User: How can a small protein grip a surface that mixes clustered arginines with aromatic rings and exposed backbone? The target is an ASCH domain-containing protein from Geoglobus, and the binder is a 76-residue minibinder.

Target: MKHLEFKGKYLQKLLSGEKRATIRKRVYVKPGELVYVHCGGNIVGRARIKDVREIGLDEIDEEVARKEGFESVEELVAELRGYYSDRDRLYLIEFDFEPFEKPLDPAEMYYENDDLIEIARKAVDSDVLSEEEKEVLRLFLKTGSIRKTAFRLGGLSRRGVVREALRKARKIVNEQK

Starting binder: QEIEIKYFKNEENGVLFGEINGIKIFIQELDEYDEENEKFSVQIIIYAGDELIEEIVDLTEDELDKLYEEFEKLFR

A model of the two together, with the target as the first chain:
Amino acid sequence: MKHLEFKGKYLQKLLSGEKRATIRKRVYVKPGELVYVHCGGNIVGRARIKDVREIGLDEIDEEVARKEGFESVEELVAELRGYYSDRDRLYLIEFDFEPFEKPLDPAEMYYENDDLIEIARKAVDSDVLSEEEKEVLRLFLKTGSIRKTAFRLGGLSRRGVVREALRKARKIVNEQK
Amino acid sequence: QEIEIKYFKNEENGVLFGEINGIKIFIQELDEYDEENEKFSVQIIIYAGDELIEEIVDLTEDELDKLYEEFEKLFR
């Protein structure tokens, strides 16, 4: 799940629902996508992306400024000009924010140590795995990397295959307690 | 006086996080790959005080591996 980042000063506006849009130079999210939200270096909730559209600085109106959590168009444009030029193509990303009860430290979201190598080693010879799944795990044991394994399997689009093999391996190891 | 260092790597989600003296750095792989130029899109996010600095860079596999190596060195 991807992350969408915000300055800490926007925390209260995110929590209140005042801030439900952000303007970015580069888009890496799509309508319907669920993302984690960083604010001030903590993970504060999730956002569901509602819409992504191109917008020019001259197209920013009061409604856009309000969705961005700014009191006026002038304030928003001034902020954006501190980061972007008139030549930048900008995109308005609209979202619904769903806060966690408590902000999470990133370490709480993601384990401090990734145990996937040990999981793969324990499961690679299991009769529960297909020969294709065993080969995926053998390759992962060589590379230590989901990305590199996917490349060796034919390209980055194969990361889902690698993740699924590792997920099945984890289930096998957990059931052998 | 005490230096607090936090580091984790989540290979499954392609995320690295490091914190040193209150400066928080995220590196996230985006699901974007430019096959023509053989480059991955990677976002670097830095929180320092009230400032947020972020940039999306397009890196070859070797450049990405080197970025991760350099990042880990900061936290050892």
């Amino acid at each position: 799940m991807k992350h969408l980042e915000f300055k800490g000063k926007y925390l209260q506006k995110l929590l209140s629902g005042e801030k439900r849009a952000t303007i970015r130079k580069r888009v890496y999210v799509k309508p319907g996508e669920l993302v984690y939200v960083h604010c001030g270096g903590n993970i504060v909730g999730r956002a569901r992306i509602k819409d992504v559209r191109e917008i020019g600085l001259d197209e920013i109106d009061e409604e856009v400024a309000r969705k961005e959590g700014f009191e006026s168009v002038e304030e928003l444009v001034a902020e954006l000009r501190g980061y972007y030029s008139d030549r930048d193509r900008l995109y308005l990303i609209e979202f619904d924010f769903e806060p966690f009860e408590k902000p999470l430290d990133p370490a709480e979201m993601y384990y401090e140590n990734d145990d996937l190598i040990e999981i793969a080693r324990k499961a690679v010879d299991s009769d529960v795995l297909s020969e294709e799944e065993k080969e995926v795990l053998r390759l992962f044991l060589k590379t230590g990397s989901i990305r590199k394994t996917a490349f060796r399997l034919g390209g980055l689009s194969r990361r889902g295959v690698v993740r699924e093999a590792l997920r099945k391996a984890r289930k096998i190891v957990n059931e052998q307690k | 006086q005490e230096i607090e260092i936090k580091y984790f790597k989540n290979e499954e989600n392609g995320v690295l996080f490091g914190e040193i003296n209150g400066i928080k750095i995220f590196i996230q792989e985006l699901d974007e790959y430019d096959e023509e130029n053989e480059k991955f899109s990677v976002q670097i996010i830095i929180y320092a005080g009230d400032e947020l600095i972020e940039e999306i860079v397009d890196l070859t596999e070797d450049e990405l591996d080197k970025l991760y190596e350099e990042f880990e060195k900061l936290f050892r």

Advisor: It has to balance charge pairing, hydrogen bonding and close packing. Every structure and effect here is computed, with outcomes drawn from comparing predicted interfaces rather than from measurement.

User: The first trial combines Q28L, Y33K and L52F. The binder's Gln28 hydrogen-bonds to the backbone of target His3, while Tyr33 rests on target Phe151 and Leu156, and Leu52 on target Glu5, Phe6 and Lys7. True or false: the variant binds less tightly than the starting design.

Advisor: True, far less tightly in the prediction, so the starting design remains the current lead. No reliable pose emerges, leaving the new contacts unknown and the three replacements impossible to judge separately.

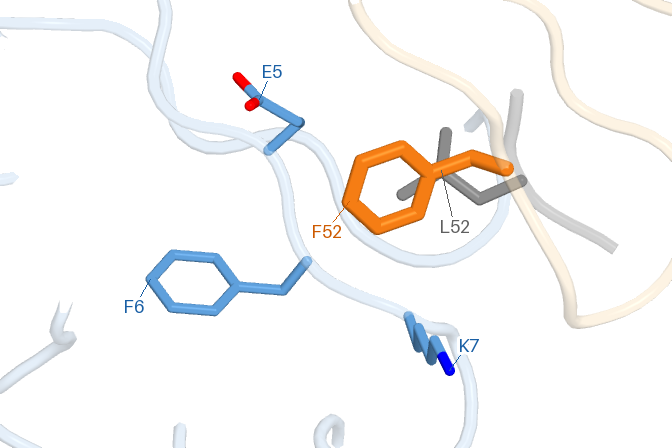
L52F beside target Glu5, Phe6 and Lys7, with the old side chain gray, the new one orange and target residues blue. Throughout, dashed lines are the polar contacts of just the one model drawn; the discussion ignores those that don't recur across predictions.

User: The binder's Asn10, on the first strand, lies against target Tyr110. Is N10D a gain or a loss?

Advisor: Seemingly neither; the prediction is a wash, and the current lead stays. Aspartate still packs on that ring, probably because it closely matches asparagine in size and shape.

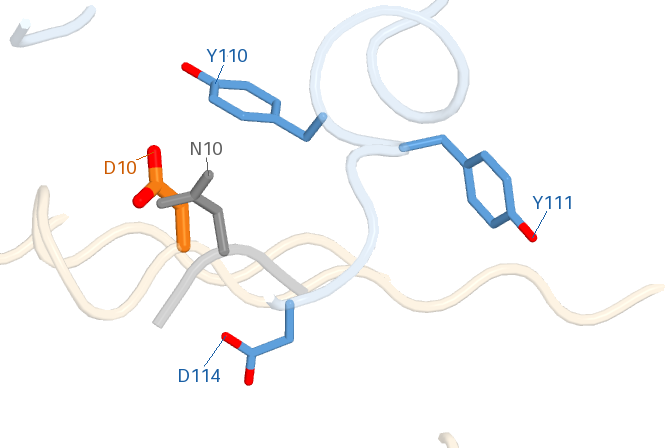
N10D with target Tyr110, Tyr111 and Asp114.

User: Across the binder's sheet, Phe26 packs on target His38 and Pro106, Ser41 hydrogen-bonds to target Arg26, and Tyr47 covers target His38, Gly40 and Gly41. Would F26H, S41Y and Y47M together make a stronger or weaker binder?

Advisor: Weaker, as modelled, so they are dropped. His26 meets target His3 instead, Tyr41 finds no lasting partner, and Met47 keeps only the glycines. Reduced packing around target His38 may contribute, but no single replacement can be blamed.

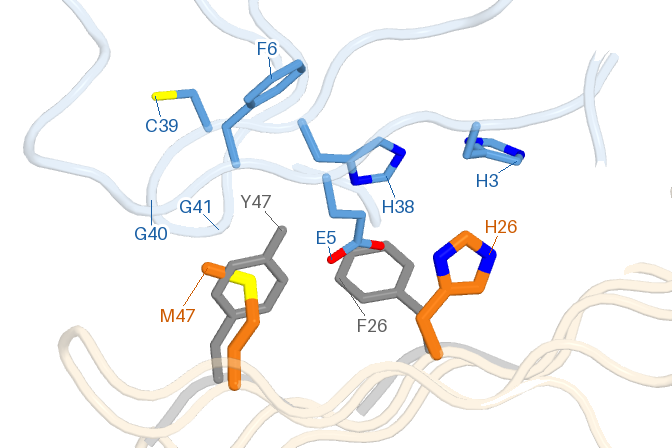
Y47M and F26H near target His3, His38, Gly40 and Gly41.

User: Consider E61A. Glu61, on the binder's helix, forms a salt bridge with target Arg147 and touches target Phe151. Does the replacement raise, lower or preserve binding?

Advisor: It preserves predicted binding, and the current lead stands. Alanine merely grazes target Leu156. The lost bridge may be dispensable because the binder has other acids near Arg147, including Asp65.

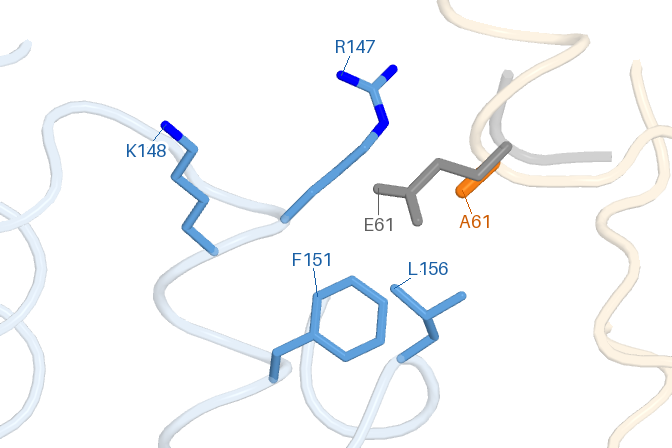
E61A with target Arg147, Phe151 and Leu156.

User: Lys24, on the binder's third strand, packs on target Gly41 and hydrogen-bonds to target Asn42. Does K24N leave binding unchanged?

Advisor: No, predicted binding goes down, so lysine stays. Asn24 makes no consistent contact with the target. It can hydrogen-bond too, but is probably too short to reach that loop.

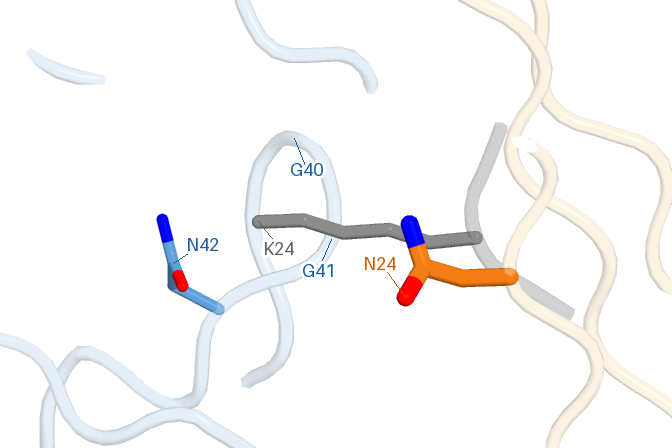
K24N facing target Gly40, Gly41 and Asn42.

User: The binder's Ser41 hydrogen-bonds to target Arg26, Gln43 hydrogen-bonds to target Glu5 and packs on target Tyr28, and Tyr68 just brushes target Arg147. Would you expect S41L, Q43H and Y68E together to help engagement?

Advisor: Yes, the predicted gain is large, and this variant becomes the current lead. His43 keeps both partners and adds packing on target His3, Glu68 forms a salt bridge with Arg147, and Leu41 only skims Arg26 and Tyr28. A polar ring between aromatic residues and an acid beside an arginine are both plausible benefits, but the credit belongs to the set.

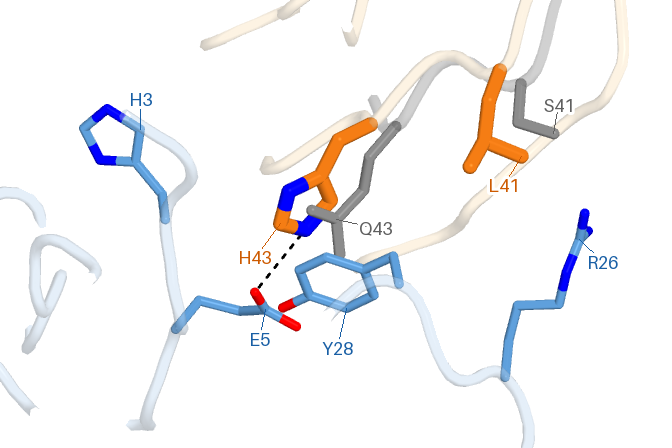
Q43H and S41L with target His3, Glu5, Arg26 and Tyr28.

User: The binder's loop residue Asp31 now pairs with target Arg163, packs on target Gly160 and makes a backbone hydrogen bond to target Arg159. True or false: the D31Q variant binds less tightly than the current lead.

Advisor: True, and the predicted loss is large, so aspartate is kept. The variant has no dependable pose from which to read contacts. By inference, a short, negative side chain suits this spot between arginines, whereas glutamine is longer and neutral.

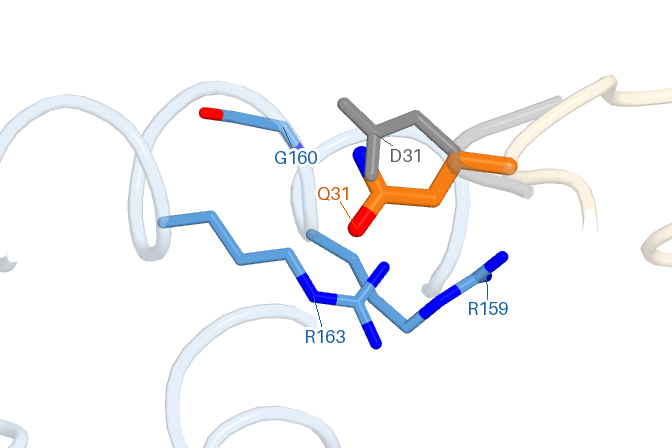
D31Q laid onto the earlier design's pose, beside target Arg159, Gly160 and Arg163.

User: Asn13, in the loop after the binder's first strand, touches target Tyr110. Is N13E a gain or a loss?

Advisor: Seemingly a gain; predicted binding improves, and Glu13 joins the current lead. It still touches Tyr110, and also packs against target Arg167 and forms a salt bridge with it. The added length and negative charge probably let it recruit a new partner while keeping the old one.

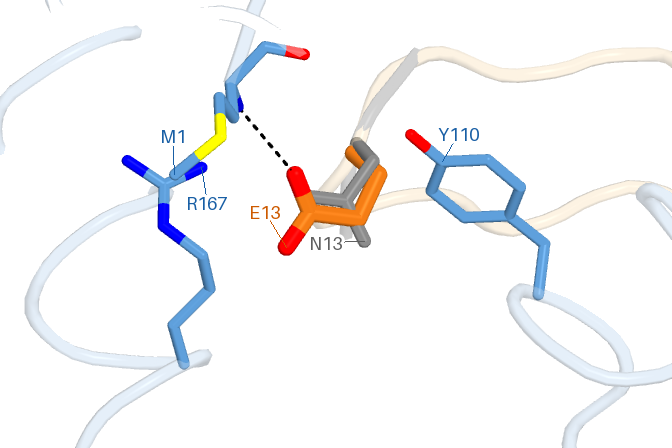
N13E with target Met1, Tyr110 and Arg167.

User: The binder's loop residue Glu35 touches and hydrogen-bonds to target Ser157. Would E35T make a stronger or weaker binder?

Advisor: Neither; the prediction is comparable to before, and Glu35 stays. Threonine hardly reaches the serine, which suggests that this hydrogen bond contributes little.

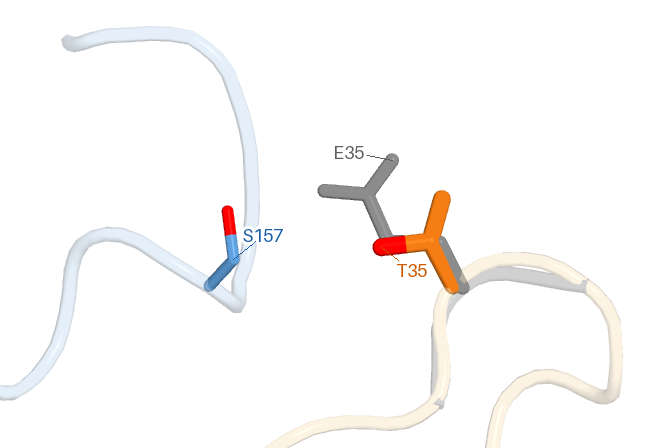
E35T beside target Ser157.

User: Consider Y33V in the same binder loop, where tyrosine now lies on target Leu156 and Ser157. Does it raise, lower or preserve binding?

Advisor: It preserves binding in the model, leaving the current lead in place. Valine touches both residues, so a small nonpolar group appears to be enough here.

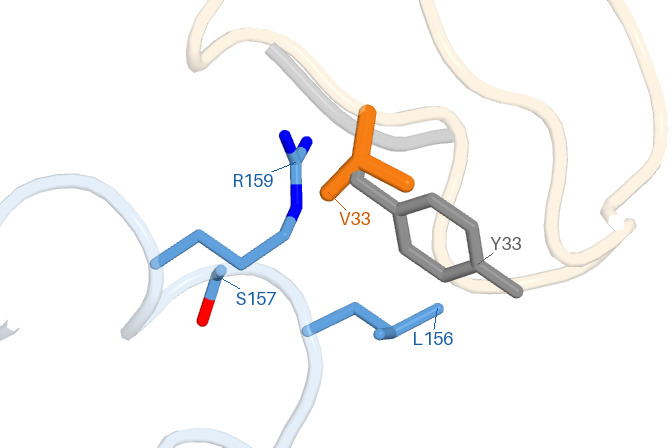
Y33V with target Leu156, Ser157 and Arg159.

User: The binder's Phe26 now packs among target His3, His38, Pro106 and Tyr110. Glu32 pairs with target Lys2 and makes a backbone hydrogen bond to target Arg159, while Leu52 lies along target Glu5, Phe6 and Lys7. Do F26I, E32D and L52F together leave binding unchanged?

Advisor: No, computed binding goes down, and none is kept. Asp32 and Phe52 retain their predecessors' contacts, but Ile26 touches only Pro106. Losing the broad phenyl ring is a reasonable suspect, though it is not isolated, and the binder's Lys24 also loses its contacts with target Gly41 and Asn42.

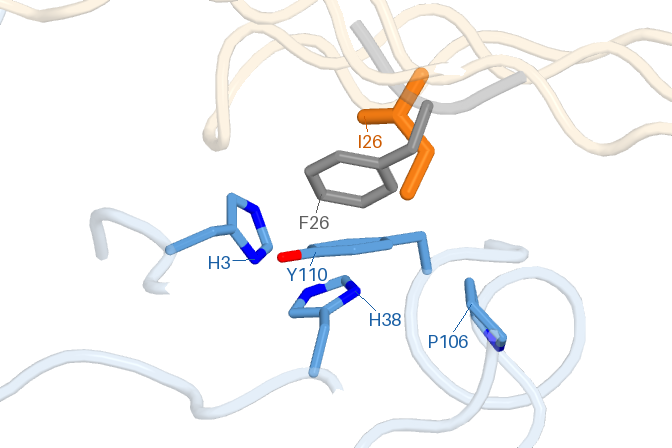
F26I among target His3, His38, Pro106 and Tyr110.

User: The binder's Leu30 touches target Lys2 and makes a backbone hydrogen bond to target Arg159, while Phe40 packs on target Arg147, Leu156 and Arg159. Tyr47 hydrogen-bonds to the backbone of target Phe6 and His38 and covers the stretch through Gly41. Would you expect L30Y, F40L and Y47T to help?

Advisor: No, predicted engagement seems unaffected, so the current lead holds. Tyr30 adds packing on target Tyr28 and a hydrogen bond to the backbone of target His3. Leu40 keeps only Arg159, and Thr47 only Gly40 and Gly41. Gains may offset losses, or the two original rings may matter less than their contacts suggest.

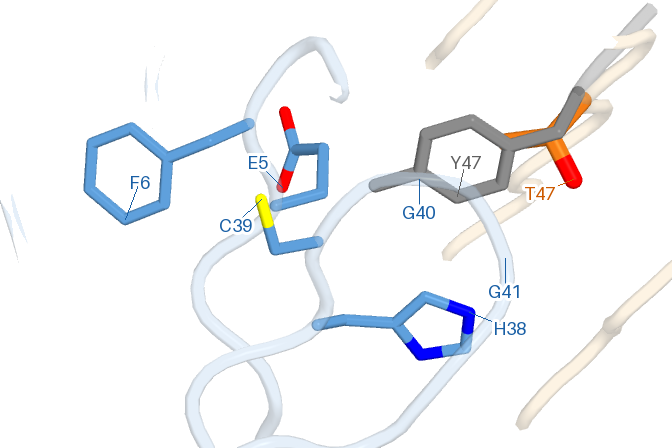
Y47T near target Phe6, His38, Gly40 and Gly41.

User: The binder's Asn10 now hydrogen-bonds to the backbone of target Tyr110 as well as packing on that residue. True or false: the N10L variant binds less tightly than the current lead.

Advisor: True, by a wide predicted margin, so asparagine remains. Leucine still packs on Tyr110, but its side chain cannot hydrogen-bond, and the binder's Val15 loses touch with that tyrosine. Since aspartate is tolerated in the starting design, the position probably favors a compact polar group.

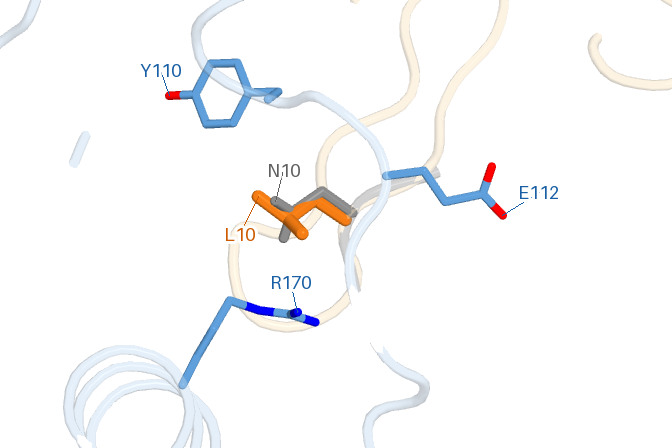
N10L with target Tyr110, Glu112 and Arg170.

User: The binder's Glu61 packs against target Arg147 and forms a salt bridge with it. Is E61L a gain or a loss?

Advisor: Seemingly neither; the predictions are about level, and the current lead is unchanged. Leucine keeps the packing without the charge. As with alanine, the bridge appears to be expendable.

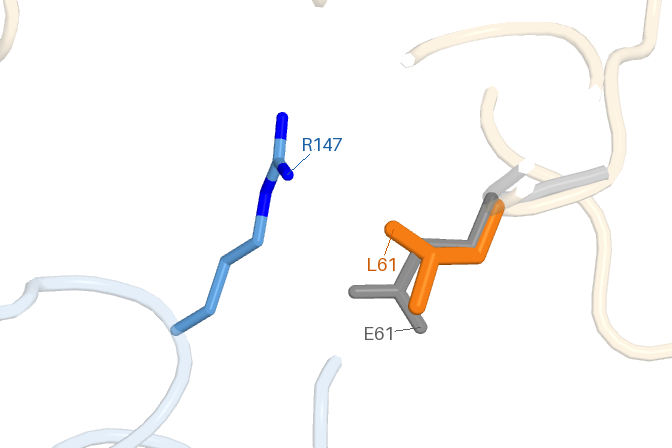
E61L beside target Arg147.

User: The binder's Lys24 now hydrogen-bonds to target Gly41 and Asn42 and pairs with target Asp105. Ile45 packs on target Glu5 and His38, and Asp58 pairs with target Arg26. Would K24T, I45S and D58Q make a stronger or weaker binder?

Advisor: Much weaker, by prediction, so all are discarded. Thr24 scarcely meets Gly41, Ser45 gains a hydrogen bond to Glu5 but loses His38, and Gln58 has no stable partner. Shortening Lys24 fits the K24N result, although the other replacements may share the cost.

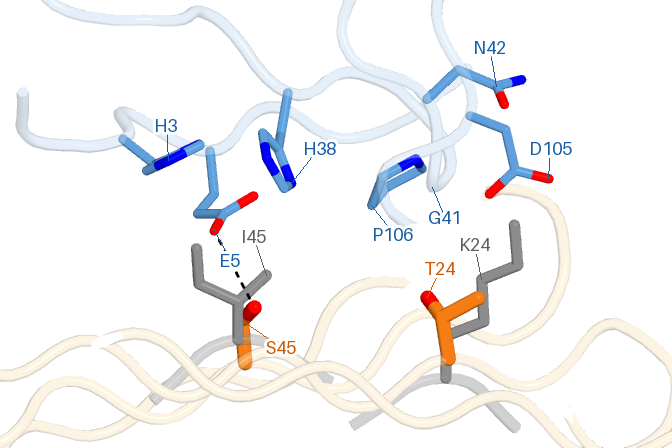
K24T and I45S near target Glu5, His38, Gly41, Asn42 and Asp105.

User: Consider E32Y. The binder's Glu32 forms a salt bridge with target Lys2 and a backbone hydrogen bond to target Arg159. Does the replacement raise, lower or preserve binding?

Advisor: It lowers predicted binding, so glutamate stays. Tyrosine loses both interactions and only brushes Arg159. A bulky, neutral ring is probably a poor substitute for an acid between these basic residues.

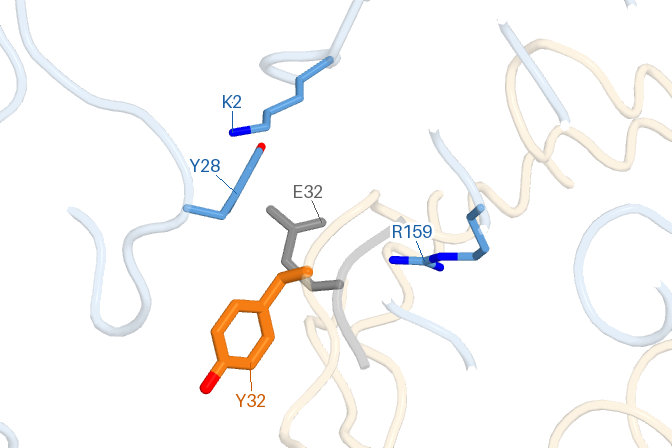
E32Y with target Lys2, Tyr28 and Arg159.

User: Which design is best overall?

Advisor: The one carrying S41L, Q43H, Y68E and N13E. It has a confidently modelled interface and is predicted to bind far better than the starting design.

Final binder: QEIEIKYFKNEEEGVLFGEINGIKIFIQELDEYDEENEKFLVHIIIYAGDELIEEIVDLTEDELDKLEEEFEKLFR

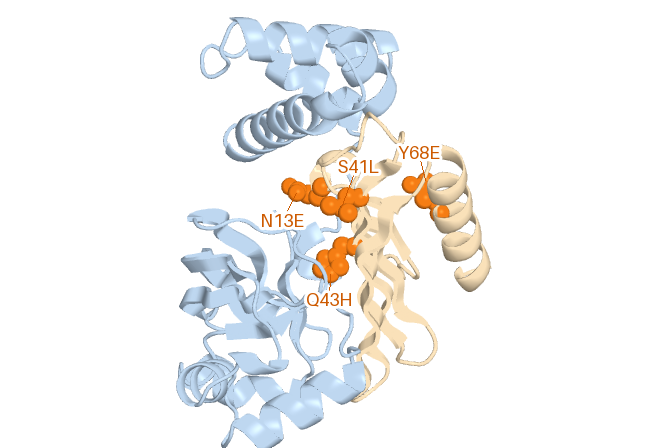
The final complex, with the target pale blue, the binder pale orange and side chains that differ from the start as orange spheres.

User: What does this target want from a binder?

Advisor: The predictions favor acids on the binder's loops: Asp31 against target Arg163, Glu13 against target Arg167, and Glu32 against target Lys2. They also favor a compact polar residue at binder position 10, beside target Tyr110, and the long reach of Lys24 toward target Gly41, Asn42 and Asp105.

The support for Phe26 is less direct, since it is only replaced in combinations. Likewise, Leu41, His43 and Glu68 are favored only as a set, and Glu68 shows no steady salt bridge in the final model. Binder positions 33, 35 and 61 tolerate the single replacements tried, so a visible contact is not always a necessary one.

The predictions argue against swapping the acids at binder positions 31 and 32 for neutral residues, shortening Lys24, or making position 10 hydrophobic.